# Shaping a nanobody interface on Rap1 GTPase-GDP dissociation stimulator 1-like

Target sequence, possibly a single domain of the protein: MDNLSDALEKLKLASKDSATDSVDSCLDCLLKALANNHTEASVKIQEMGVLTLLPTLLSPQSSCTPKVANLIAELAKNEFMRGPCVEAGLIPPLIQLLTSSDQEVLLQTGRALGNICYDSRK

Starting nanobody: QVQLQESGGGLVQPGGSLRLSCAASGFSFRNSIMSWVRQAPGEGREWVSSIILIRGKTYYADSVKGRFTIARDNVKNTLYLLMDSLKSDDTAVYYCARFDLPSGGFSWGQGTQVTVSS

Predicted complex (target, then binder):
């Protein structure tokens, strides 16, 4: 998880600087970490405050948006992450992306909303 | 199959009101996120409002918040958009859209024209 922590720190910095290539590589690292150990990676992503950063990365004009939506979909596969995703404010920007003409954006946004909203309870 | 039929559009003066309807069939209404999306001439599509039907949670674009209300009738499988205090900027074709939570399927209606003009 040292690599995950480094990627999370870099993601925070890159998002502030609008460094799209750096954001993209950080997202790949996070996705790989989730594939290796979903629970451990999810907890770290939440602890590092990254969930609340993700709404700002869901711009319709950004080339990273499909990958951000994919990350959210992968996070929300685990039931315990669905509530935190709602509390982080991810639903409104994802809903807005449903107007996209980009097929990859639509696919990944749909996956993210489906996973977040399935059995989501107050 | 999935059918979404919008109605209730028309010509209205600024400050006026309209109620749009979207009759839905061919799917489980409850398991959907239903949305209103609009498109003005020469512009991209703009999200207006959504409701997550299973929870009743509603969302609005800032441009319509406080003026528009999304509502549903689960018996009639009908989605509504109640539009008050209409402005010329609200002139657009309004589409009903459905996202199916179980399958991820996405569908659009044909649209209904709303024109706000003196």
């Amino acid at each position: 998880m040292d690599n995950l922590s480094d990627a999370l720190e870099k993601l925070k910095l890159a998002s502030k600087d609008s460094a799209t290539d750096s954001v993209d590589s950080c997202l790949d690292c996070l996705l790989k970490a989730l594939a290796n150990n979903h629970t451990e990676a999810s907890v770290k992503i939440q602890e590092m405050g990254v969930l609340t950063l993700l709404p700002t990365l869901l711009s319709p004009q950004s080339s990273c948006t499909p990958k951000v939506a994919n990350l959210i979909a992968e996070l929300a596969k685990n039931e315990f992450m669905r509530g935190p995703c709602v509390e982080a404010g991810l639903i409104p920007p994802l809903i807005q992306l449903l107007t996209s003409s980009d097929q990859e954006v639509l696919l990944q946004t749909g996956r993210a909303l489906g996973n977040i909203c399935y059995d989501s309870r107050k | 199959q999935v059918q979404l039929q919008e109605s209730g559009g028309g010509l209205v003066q600024p400050g006026g009101s309209l109620r749009l309807s979207c009759a839905a069939s061919g799917f489980s209404f409850r398991n959907s996120i239903m949305s209103w999306v609009r498109q003005a001439p020469g512009e991209g599509r703009e999200w207006v409002s959504s409701i997550i039907l299973i929870r009743g949670k509603t969302y609005y674009a800032d441009s319509v918040k406080g003026r528009f209300t999304i509502a549903r009738d689960n018996v009639k499988n009908t989605l509504y958009l109640l539009m008050d205090s209409l402005k010329s900027d609200d002139t657009a074709v309004y589409y009903c859209a459905r996202f199916d939570l179980p399958s991820g399927g996405f569908s659009w209606g044909q649209g209904t024209q709303v024109t706000v003009s003196s």

The site on Rap1 GTPase-GDP dissociation stimulator 1-like was a largely hydrophobic, helical surface. The nanobody's framework and CDR2 covered target Ile91, Pro92, Ile95, Gln96 and Thr99, while CDR1 and CDR3 reached target Leu98, Gly110, Leu113 and Cys117.

All structures and binding outcomes here were computed, not measured. Residues are numbered sequentially along each chain, without an antibody numbering scheme. Each candidate was made from the running best and compared with it.

## The helical face and the CDR1 edge

The first candidate carried Y59K/F106I. Binder Tyr59 in CDR2 had rested on target Ile91, Pro92 and Ile95, and Phe106 in CDR3 on target Leu98. It ranked lower than the starting design and could not be placed reliably on the target. A charge on this hydrophobic patch may have been costly, as may the loss of either ring.

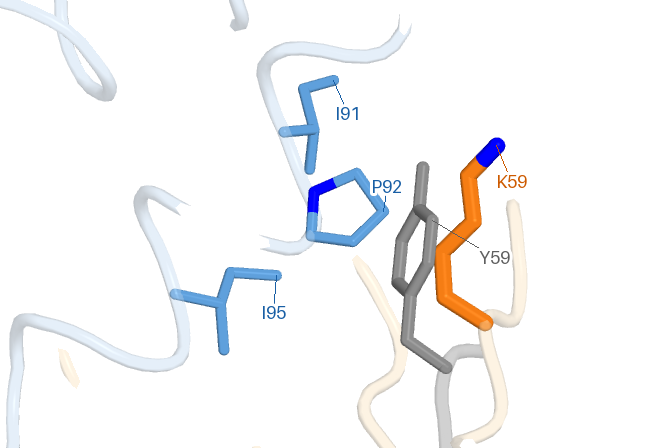
Y59K beside target Ile91, Pro92 and Ile95, with the old side chain gray, the new one orange and target residues blue. Each close-up shows one of several predicted models, with close polar atoms joined by dashes; the text goes by what most predictions agree on, which may be fewer bonds.

R30Y/F99L changed Arg30 in CDR1, which had no stable contact, and Phe99 in CDR3, which lay against target Leu98 and Gly110. Predicted affinity was far higher, and this became the running best. Tyr30 hydrogen-bonded to target Arg121, Leu99 met target Gly110 and Leu113, and binder Leu101 and Pro102 reached Tyr118 in a target loop. Binder Arg55 also lost a close approach to target Arg121, so reduced charge repulsion may have complemented the new packing.

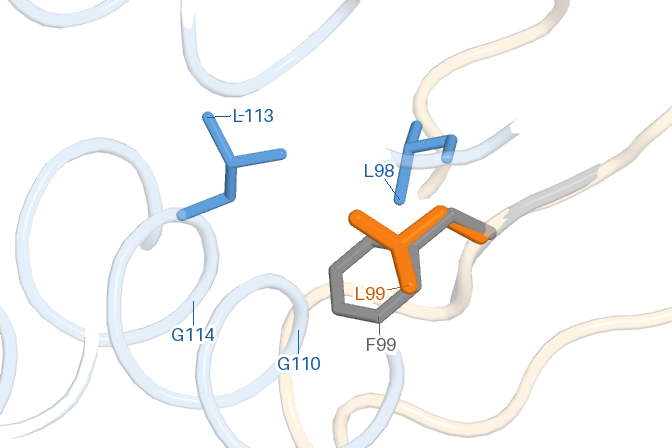
F99L with target Leu98, Gly110, Leu113 and Gly114.

N31G/P102R replaced two binder residues that leaned on target Tyr118, Asn31 from CDR1 and Pro102 from CDR3. The modelled interface deteriorated. Neither replacement held a contact, binder Leu101 left Tyr118, and binder Arg55 lost a hydrogen bond to the backbone of target Ile116. Enclosing the tyrosine ring probably helped seat both loops.

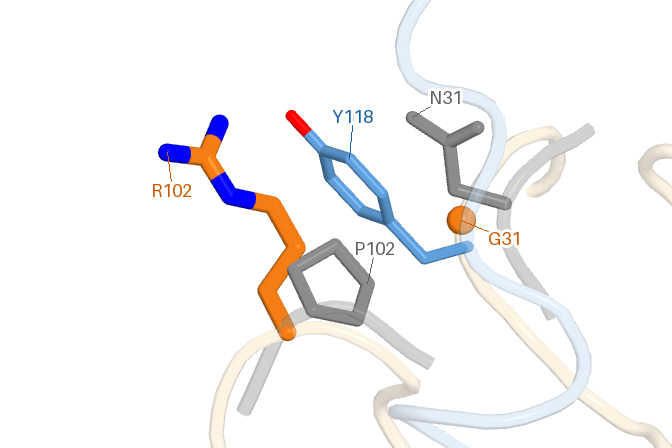
N31G/P102R around target Tyr118.

Next came Y30R/N31G, where binder Tyr30 had bonded to target Arg121 and Asn31 had touched target Tyr118. This candidate ranked far lower. Both contacts vanished, as did the Arg55 hydrogen bond and the contact between binder Leu101 and Tyr118. Since the previous candidate shared N31G, the steeper fall suggested that arginine suited position 30 poorly, perhaps because of the nearby target arginine.

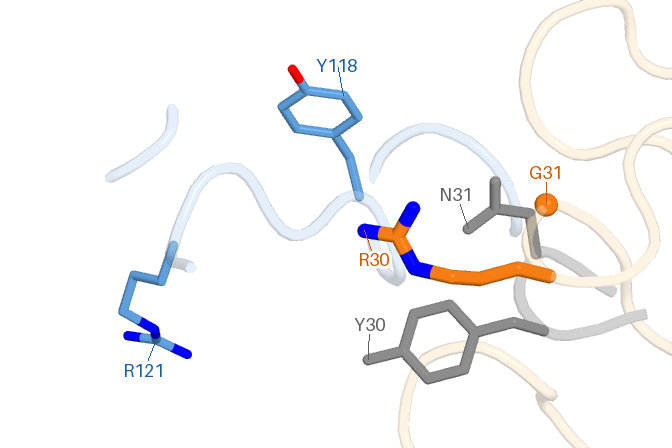
Y30R/N31G with target Tyr118 and Arg121.

## The CDR2 rim and its neighbours

In I54V/Y59W, binder Ile54 had only grazed target Cys117, Asp119 and Arg121, whereas Tyr59 covered target Ile91, Pro92 and Ile95. Predicted affinity was lower. Trp59 kept the same partners, Val54 made no lasting contact, and the Arg55 hydrogen bond disappeared. The bigger ring apparently added little to offset the losses at the rim.

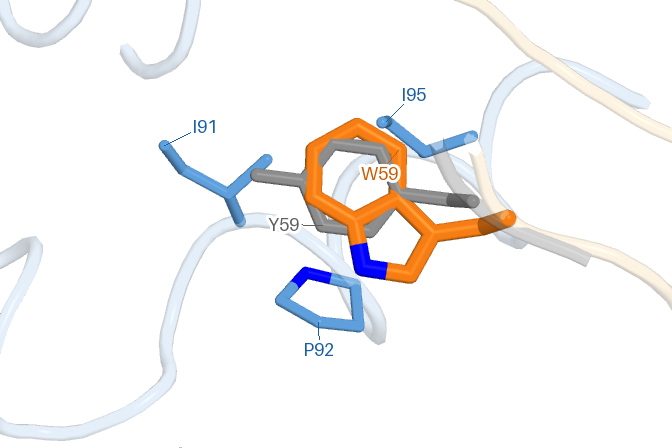
Y59W against target Ile91, Pro92 and Ile95.

Y30A/G104P altered the binder tyrosine bonded to target Arg121 and a CDR3 glycine that brushed target Gly110. The candidate ranked far lower, with no dependable binding geometry. Alanine cannot supply the side-chain hydrogen bond, and proline restricts a backbone that glycine leaves flexible; either could have been responsible.

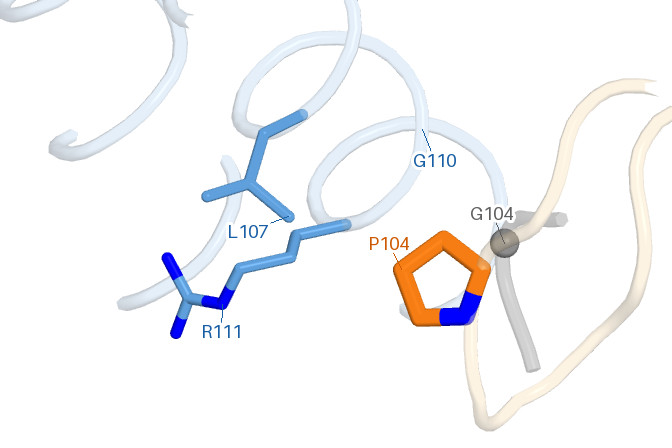
G104P near target Leu107, Gly110 and Arg111.

I54Y/R55F put aromatic rings in CDR2, where Ile54 had skimmed target Cys117, Asp119 and Arg121 and Arg55 had bonded to the backbone of target Ile116. The modelled interface deteriorated. Tyr54 met target Asp119 and binder Ile33 gained target Cys117, but Phe55 found no steady partner. A rigid ring there may have given up the polar contact without gaining any burial.

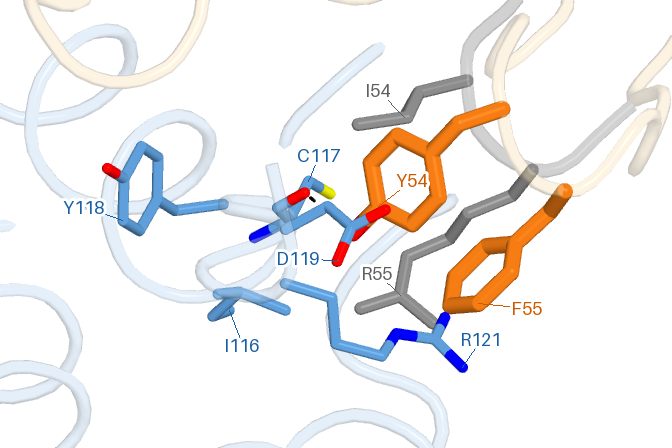
I54Y/R55F with target Ile116, Cys117, Tyr118, Asp119 and Arg121.

## CDR3 along the helix around target Gly110

N31H/L99E exchanged binder Asn31, on target Tyr118, and Leu99, on target Gly110 and Leu113. Predicted affinity was far lower, and no trustworthy pose emerged. Burying a glutamate against a nonpolar surface was the likeliest cost, although the histidine's effect was not separated out.

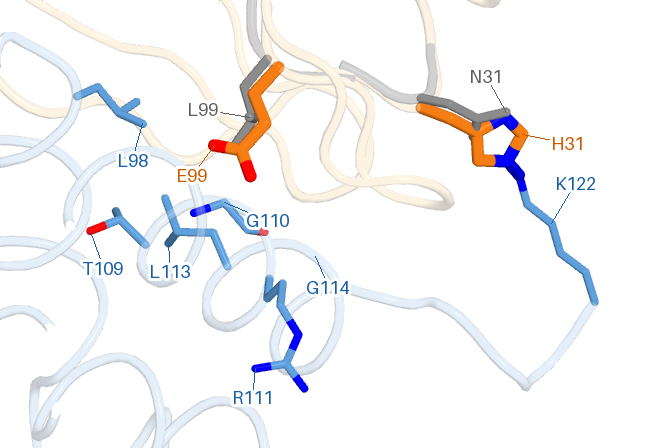
N31H/L99E with target residues including Leu98, Gly110, Leu113 and Lys122.

L99W/L101V resized two CDR3 leucines: Leu99, on target Gly110 and Leu113, and Leu101, on target Gly114, Cys117 and Tyr118. The pair ranked far lower and left the binding arrangement uncertain. Both replacements were hydrophobic, which pointed to shape: tryptophan may have been too bulky, or valine too short.

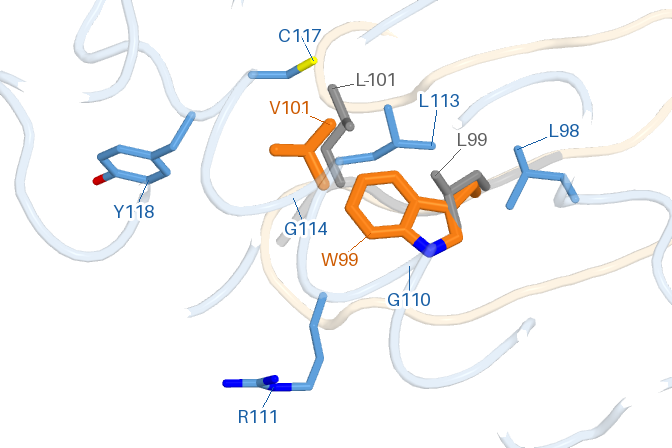
L99W/L101V with target residues including Leu98, Gly110, Leu113, Cys117 and Tyr118.

G104R/F106L changed binder Gly104, lightly touching target Gly110, and Phe106, resting on target Leu98. The modelled interface improved, and both substitutions joined the running best. Arg104 lay along target Gly110 and Arg111 and hydrogen-bonded to target Asn115. Binder Leu106 only grazed the target's Leu98 and Leu106, binder Ile52 left target Cys117, and the Arg55 hydrogen bond was lost. Arginine's long stem and polar tip plausibly outweighed these losses.

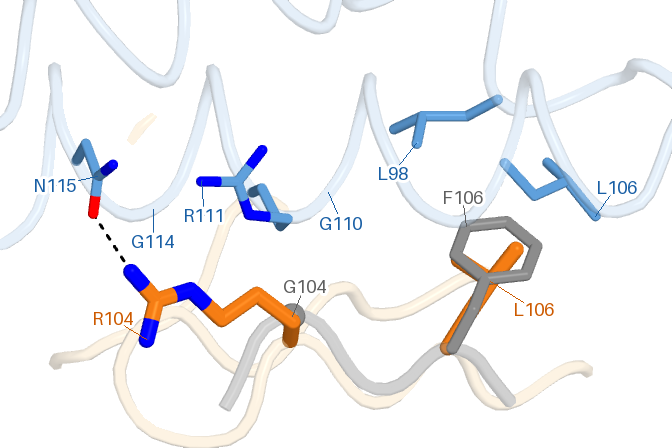
G104R/F106L with target Leu98, Leu106, Gly110, Arg111, Gly114 and Asn115.

## The CDR2 and CDR3 flanks

R55M/K57L replaced two positive CDR2 residues: Arg55, now barely reaching target Arg121, and Lys57, which had no regular partner. Predicted affinity was higher, making this the running best. Met55 nestled against target Ile91 and Cys117, and Leu57 brushed target Val86 and Ile91. Binder Ile52 regained Cys117 and Ile54 reached target Tyr118, though Tyr59 left target Ile95. Nonpolar chains probably suited this patch better than charges, and flexible methionine may have fitted where phenylalanine had not.

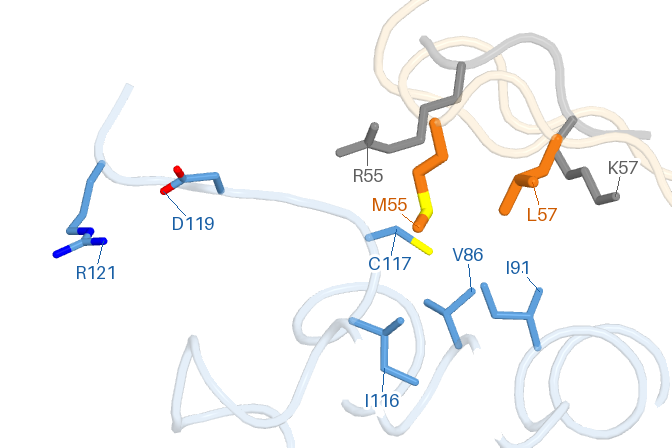
R55M/K57L with target residues including Val86, Ile91, Cys117 and Arg121.

D100S/R104H paired a change at binder Asp100, which had no steady target contact, with one at Arg104, which engaged target Gly110, Arg111 and Asn115. It ranked lower. Ser100 stayed unengaged, and His104 kept the packing but not the Asn115 hydrogen bond, perhaps for lack of reach. Binder Ile54 and Leu101 also slipped off target Tyr118.

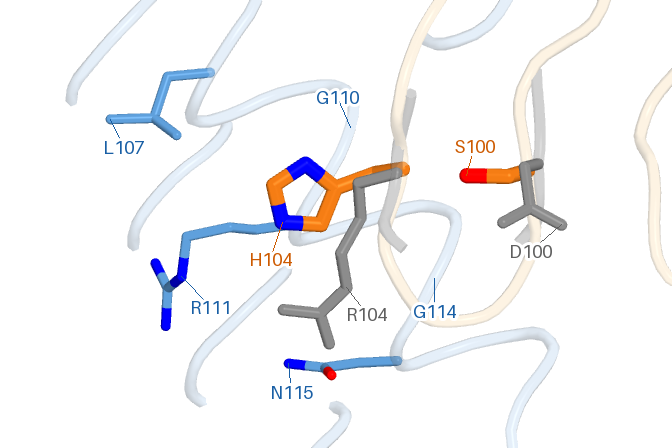
D100S/R104H with target Leu107, Gly110, Arg111, Gly114 and Asn115.

## The hydrophobic centre and its borders

S50I/Y59V involved binder Ser50, against target Ile95, and Tyr59, against target Ile91 and Pro92. Predicted affinity was far lower, and the complex could not be modelled with confidence. Serine already touched the helix, so a branched isoleucine may have crowded it.

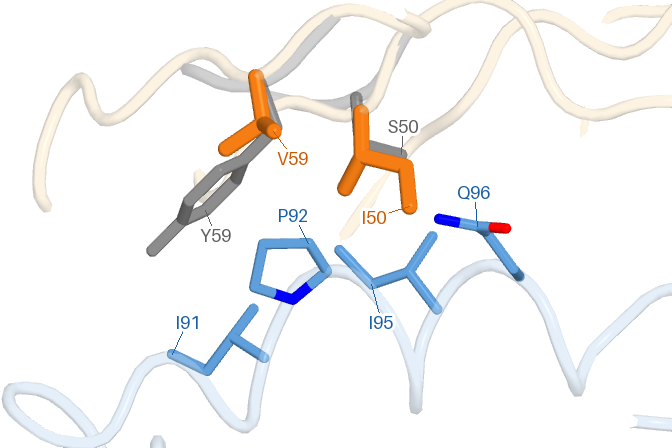
S50I/Y59V laid onto the earlier design's pose, with target Ile91, Pro92, Ile95 and Gln96.

Y59M/L99F changed binder Tyr59, on target Ile91 and Pro92, and Leu99, by now on target Leu98 and Leu113. The ranking was essentially unchanged, and the running best was retained. Both replacements kept those partners, Met59 adding target Ile95 and Phe99 target Gly110. Binder Leu106 gained Leu98, but binder Ile52 lost target Ile91 and Cys117, so the effects may have cancelled. Phenylalanine's tolerance here cautioned against crediting the earlier R30Y/F99L gain to leucine alone.

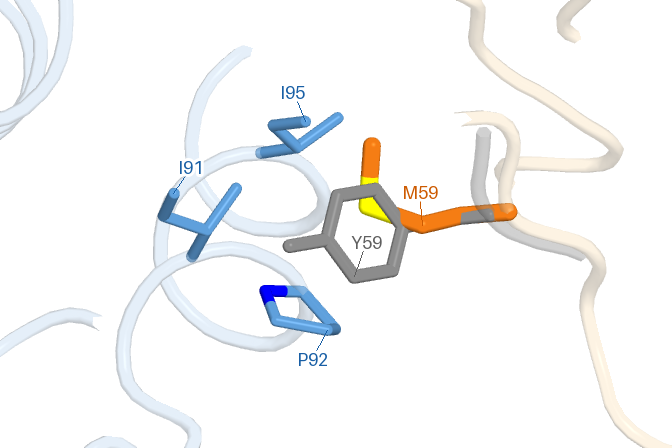
Y59M beside target Ile91, Pro92 and Ile95.

Before I54L/L101F, binder Ile54 had touched target Tyr118, and Leu101 both Tyr118 and Cys117 of the target. The modelled interface deteriorated sharply. Leu54 lost steady contact, and Phe101 settled on target Leu113, Gly114 and Cys117. Binder Tyr59 gained target Ile95 and Leu99 gained target Gly110, but this apparently could not compensate for uncovering Tyr118.

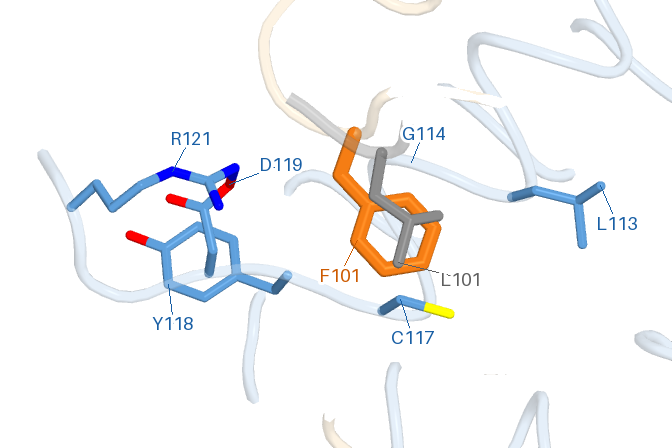
L101F with target residues including Leu113, Gly114, Cys117 and Tyr118.

L99V/P102H altered binder Leu99, spanning target Leu98 and Leu113, and Pro102, on target Tyr118. This candidate ranked lower. Val99 reached only Leu98, His102 held no contact, and binder Ile54 and Leu101 lost Tyr118. Valine was probably too short, and proline may have helped keep CDR3 shaped around the ring.

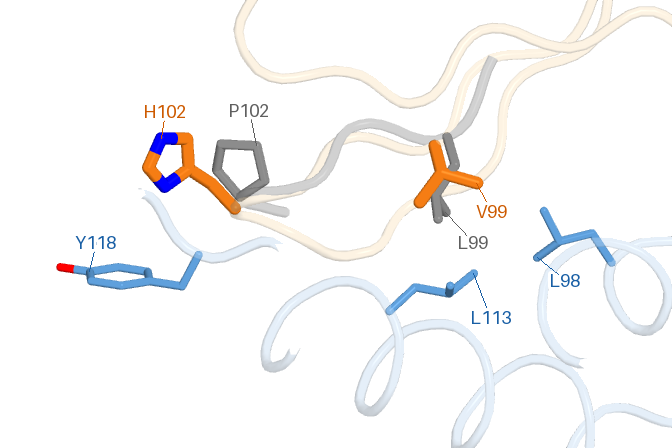
L99V/P102H with target Leu98, Leu113 and Tyr118.

S35M/Y59V replaced binder Ser35, just touching target Ile95, and Tyr59, on target Ile91 and Pro92. Predicted affinity stayed about level, and neither substitution was kept. Met35 reached target Leu98, Val59 skimmed Pro92 and Ile95, and binder Ile52 lost target Ile91 and Cys117. Valine's tolerance here pointed to S50I as the larger problem in S50I/Y59V, unless Met35 was compensating.

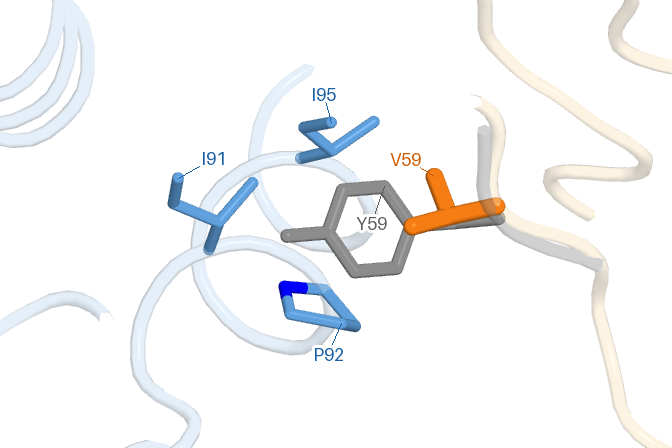
Y59V next to target Ile91, Pro92 and Ile95.

I33V/S50Y changed two binder residues on target Ile95: Ser50, and Ile33 in CDR1, which also touched target Leu113. The candidate ranked far lower. Val33 kept only Ile95, while Tyr50 met target Ile91 and Ile95. Binder Trp47 and Leu101 gained contacts, but Met55 and Tyr59 lost target Ile91, and Ile54 lost target Tyr118. Bulk at position 50 may have shifted the whole binding face.

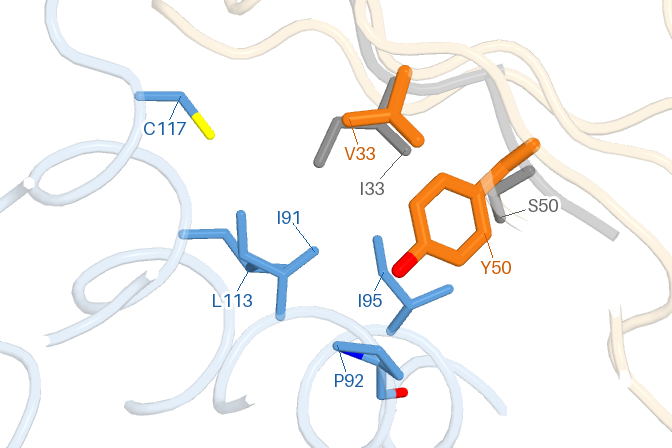
I33V/S50Y with target Ile91, Pro92, Ile95, Leu113 and Cys117.

I33M/R104L substituted binder Ile33, on target Ile95 and Leu113, and Arg104, on target Gly110 and Arg111 and bonded to Asn115. Predicted affinity was far lower. Both new residues kept the packing partners, but the hydrogen bond was gone; binder Leu99 also lost target Leu98, while Tyr59 gained Ile95. As with His104, the missing bond was a plausible cause, though Met33 may also have disturbed the centre.

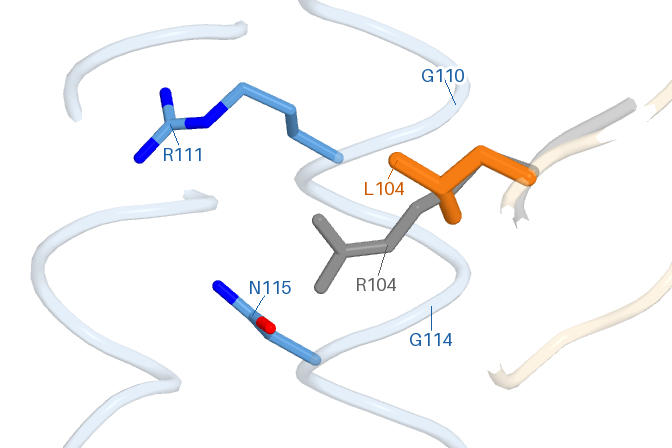
R104L with target Gly110, Arg111, Gly114 and Asn115.

## The interface as a whole

The overall best design carried R30Y/R55M/K57L/F99L/G104R/F106L. It ranked far higher than the start, and its interface was predicted with confidence.

Final nanobody: QVQLQESGGGLVQPGGSLRLSCAASGFSFYNSIMSWVRQAPGEGREWVSSIILIMGLTYYADSVKGRFTIARDNVKNTLYLLMDSLKSDDTAVYYCARLDLPSRGLSWGQGTQVTVSS

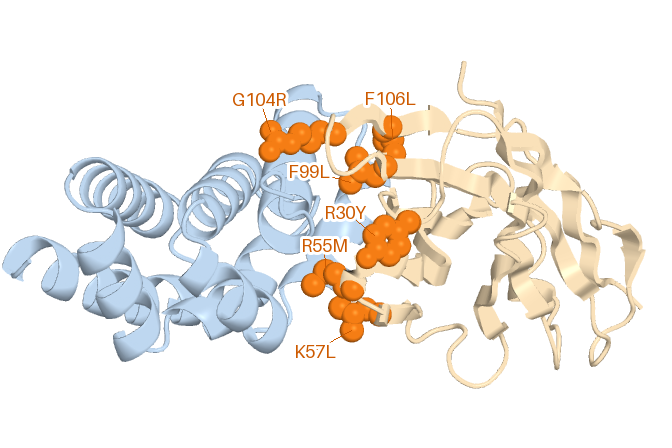
The final complex, with the target pale blue, the binder pale orange and side chains that differ from the start as orange spheres.

The predictions favor a closely fitted hydrophobic centre over target Ile91, Ile95, Leu98, Leu113 and Cys117. Binder Ile33, Ile52, Met55, Tyr59, Leu99 and Leu101 supplied it, supported by framework Val37, Arg45 and Trp47, which were never varied. Position 99 appears to suit leucine or phenylalanine, position 55 a flexible nonpolar chain, and position 50 a small residue. Position 59 accepted methionine or valine in particular pairings.

At the edges, the predictions favor surrounding target Tyr118 with binder Asn31, Ile54, Leu101 and Pro102, and reaching target Asn115 with a long hydrogen-bond donor such as Arg104. Tyrosine also appears preferred at binder position 30, although its bond to target Arg121 was not among the final design's steady contacts.

Because substitutions came in pairs, these single-position preferences remain inferences. With that limit, the predictions argue against charges in the hydrophobic centre, bulk at binder position 50, much larger or shorter side chains at 99, and changes that uncover target Tyr118 or give up the bond to target Asn115.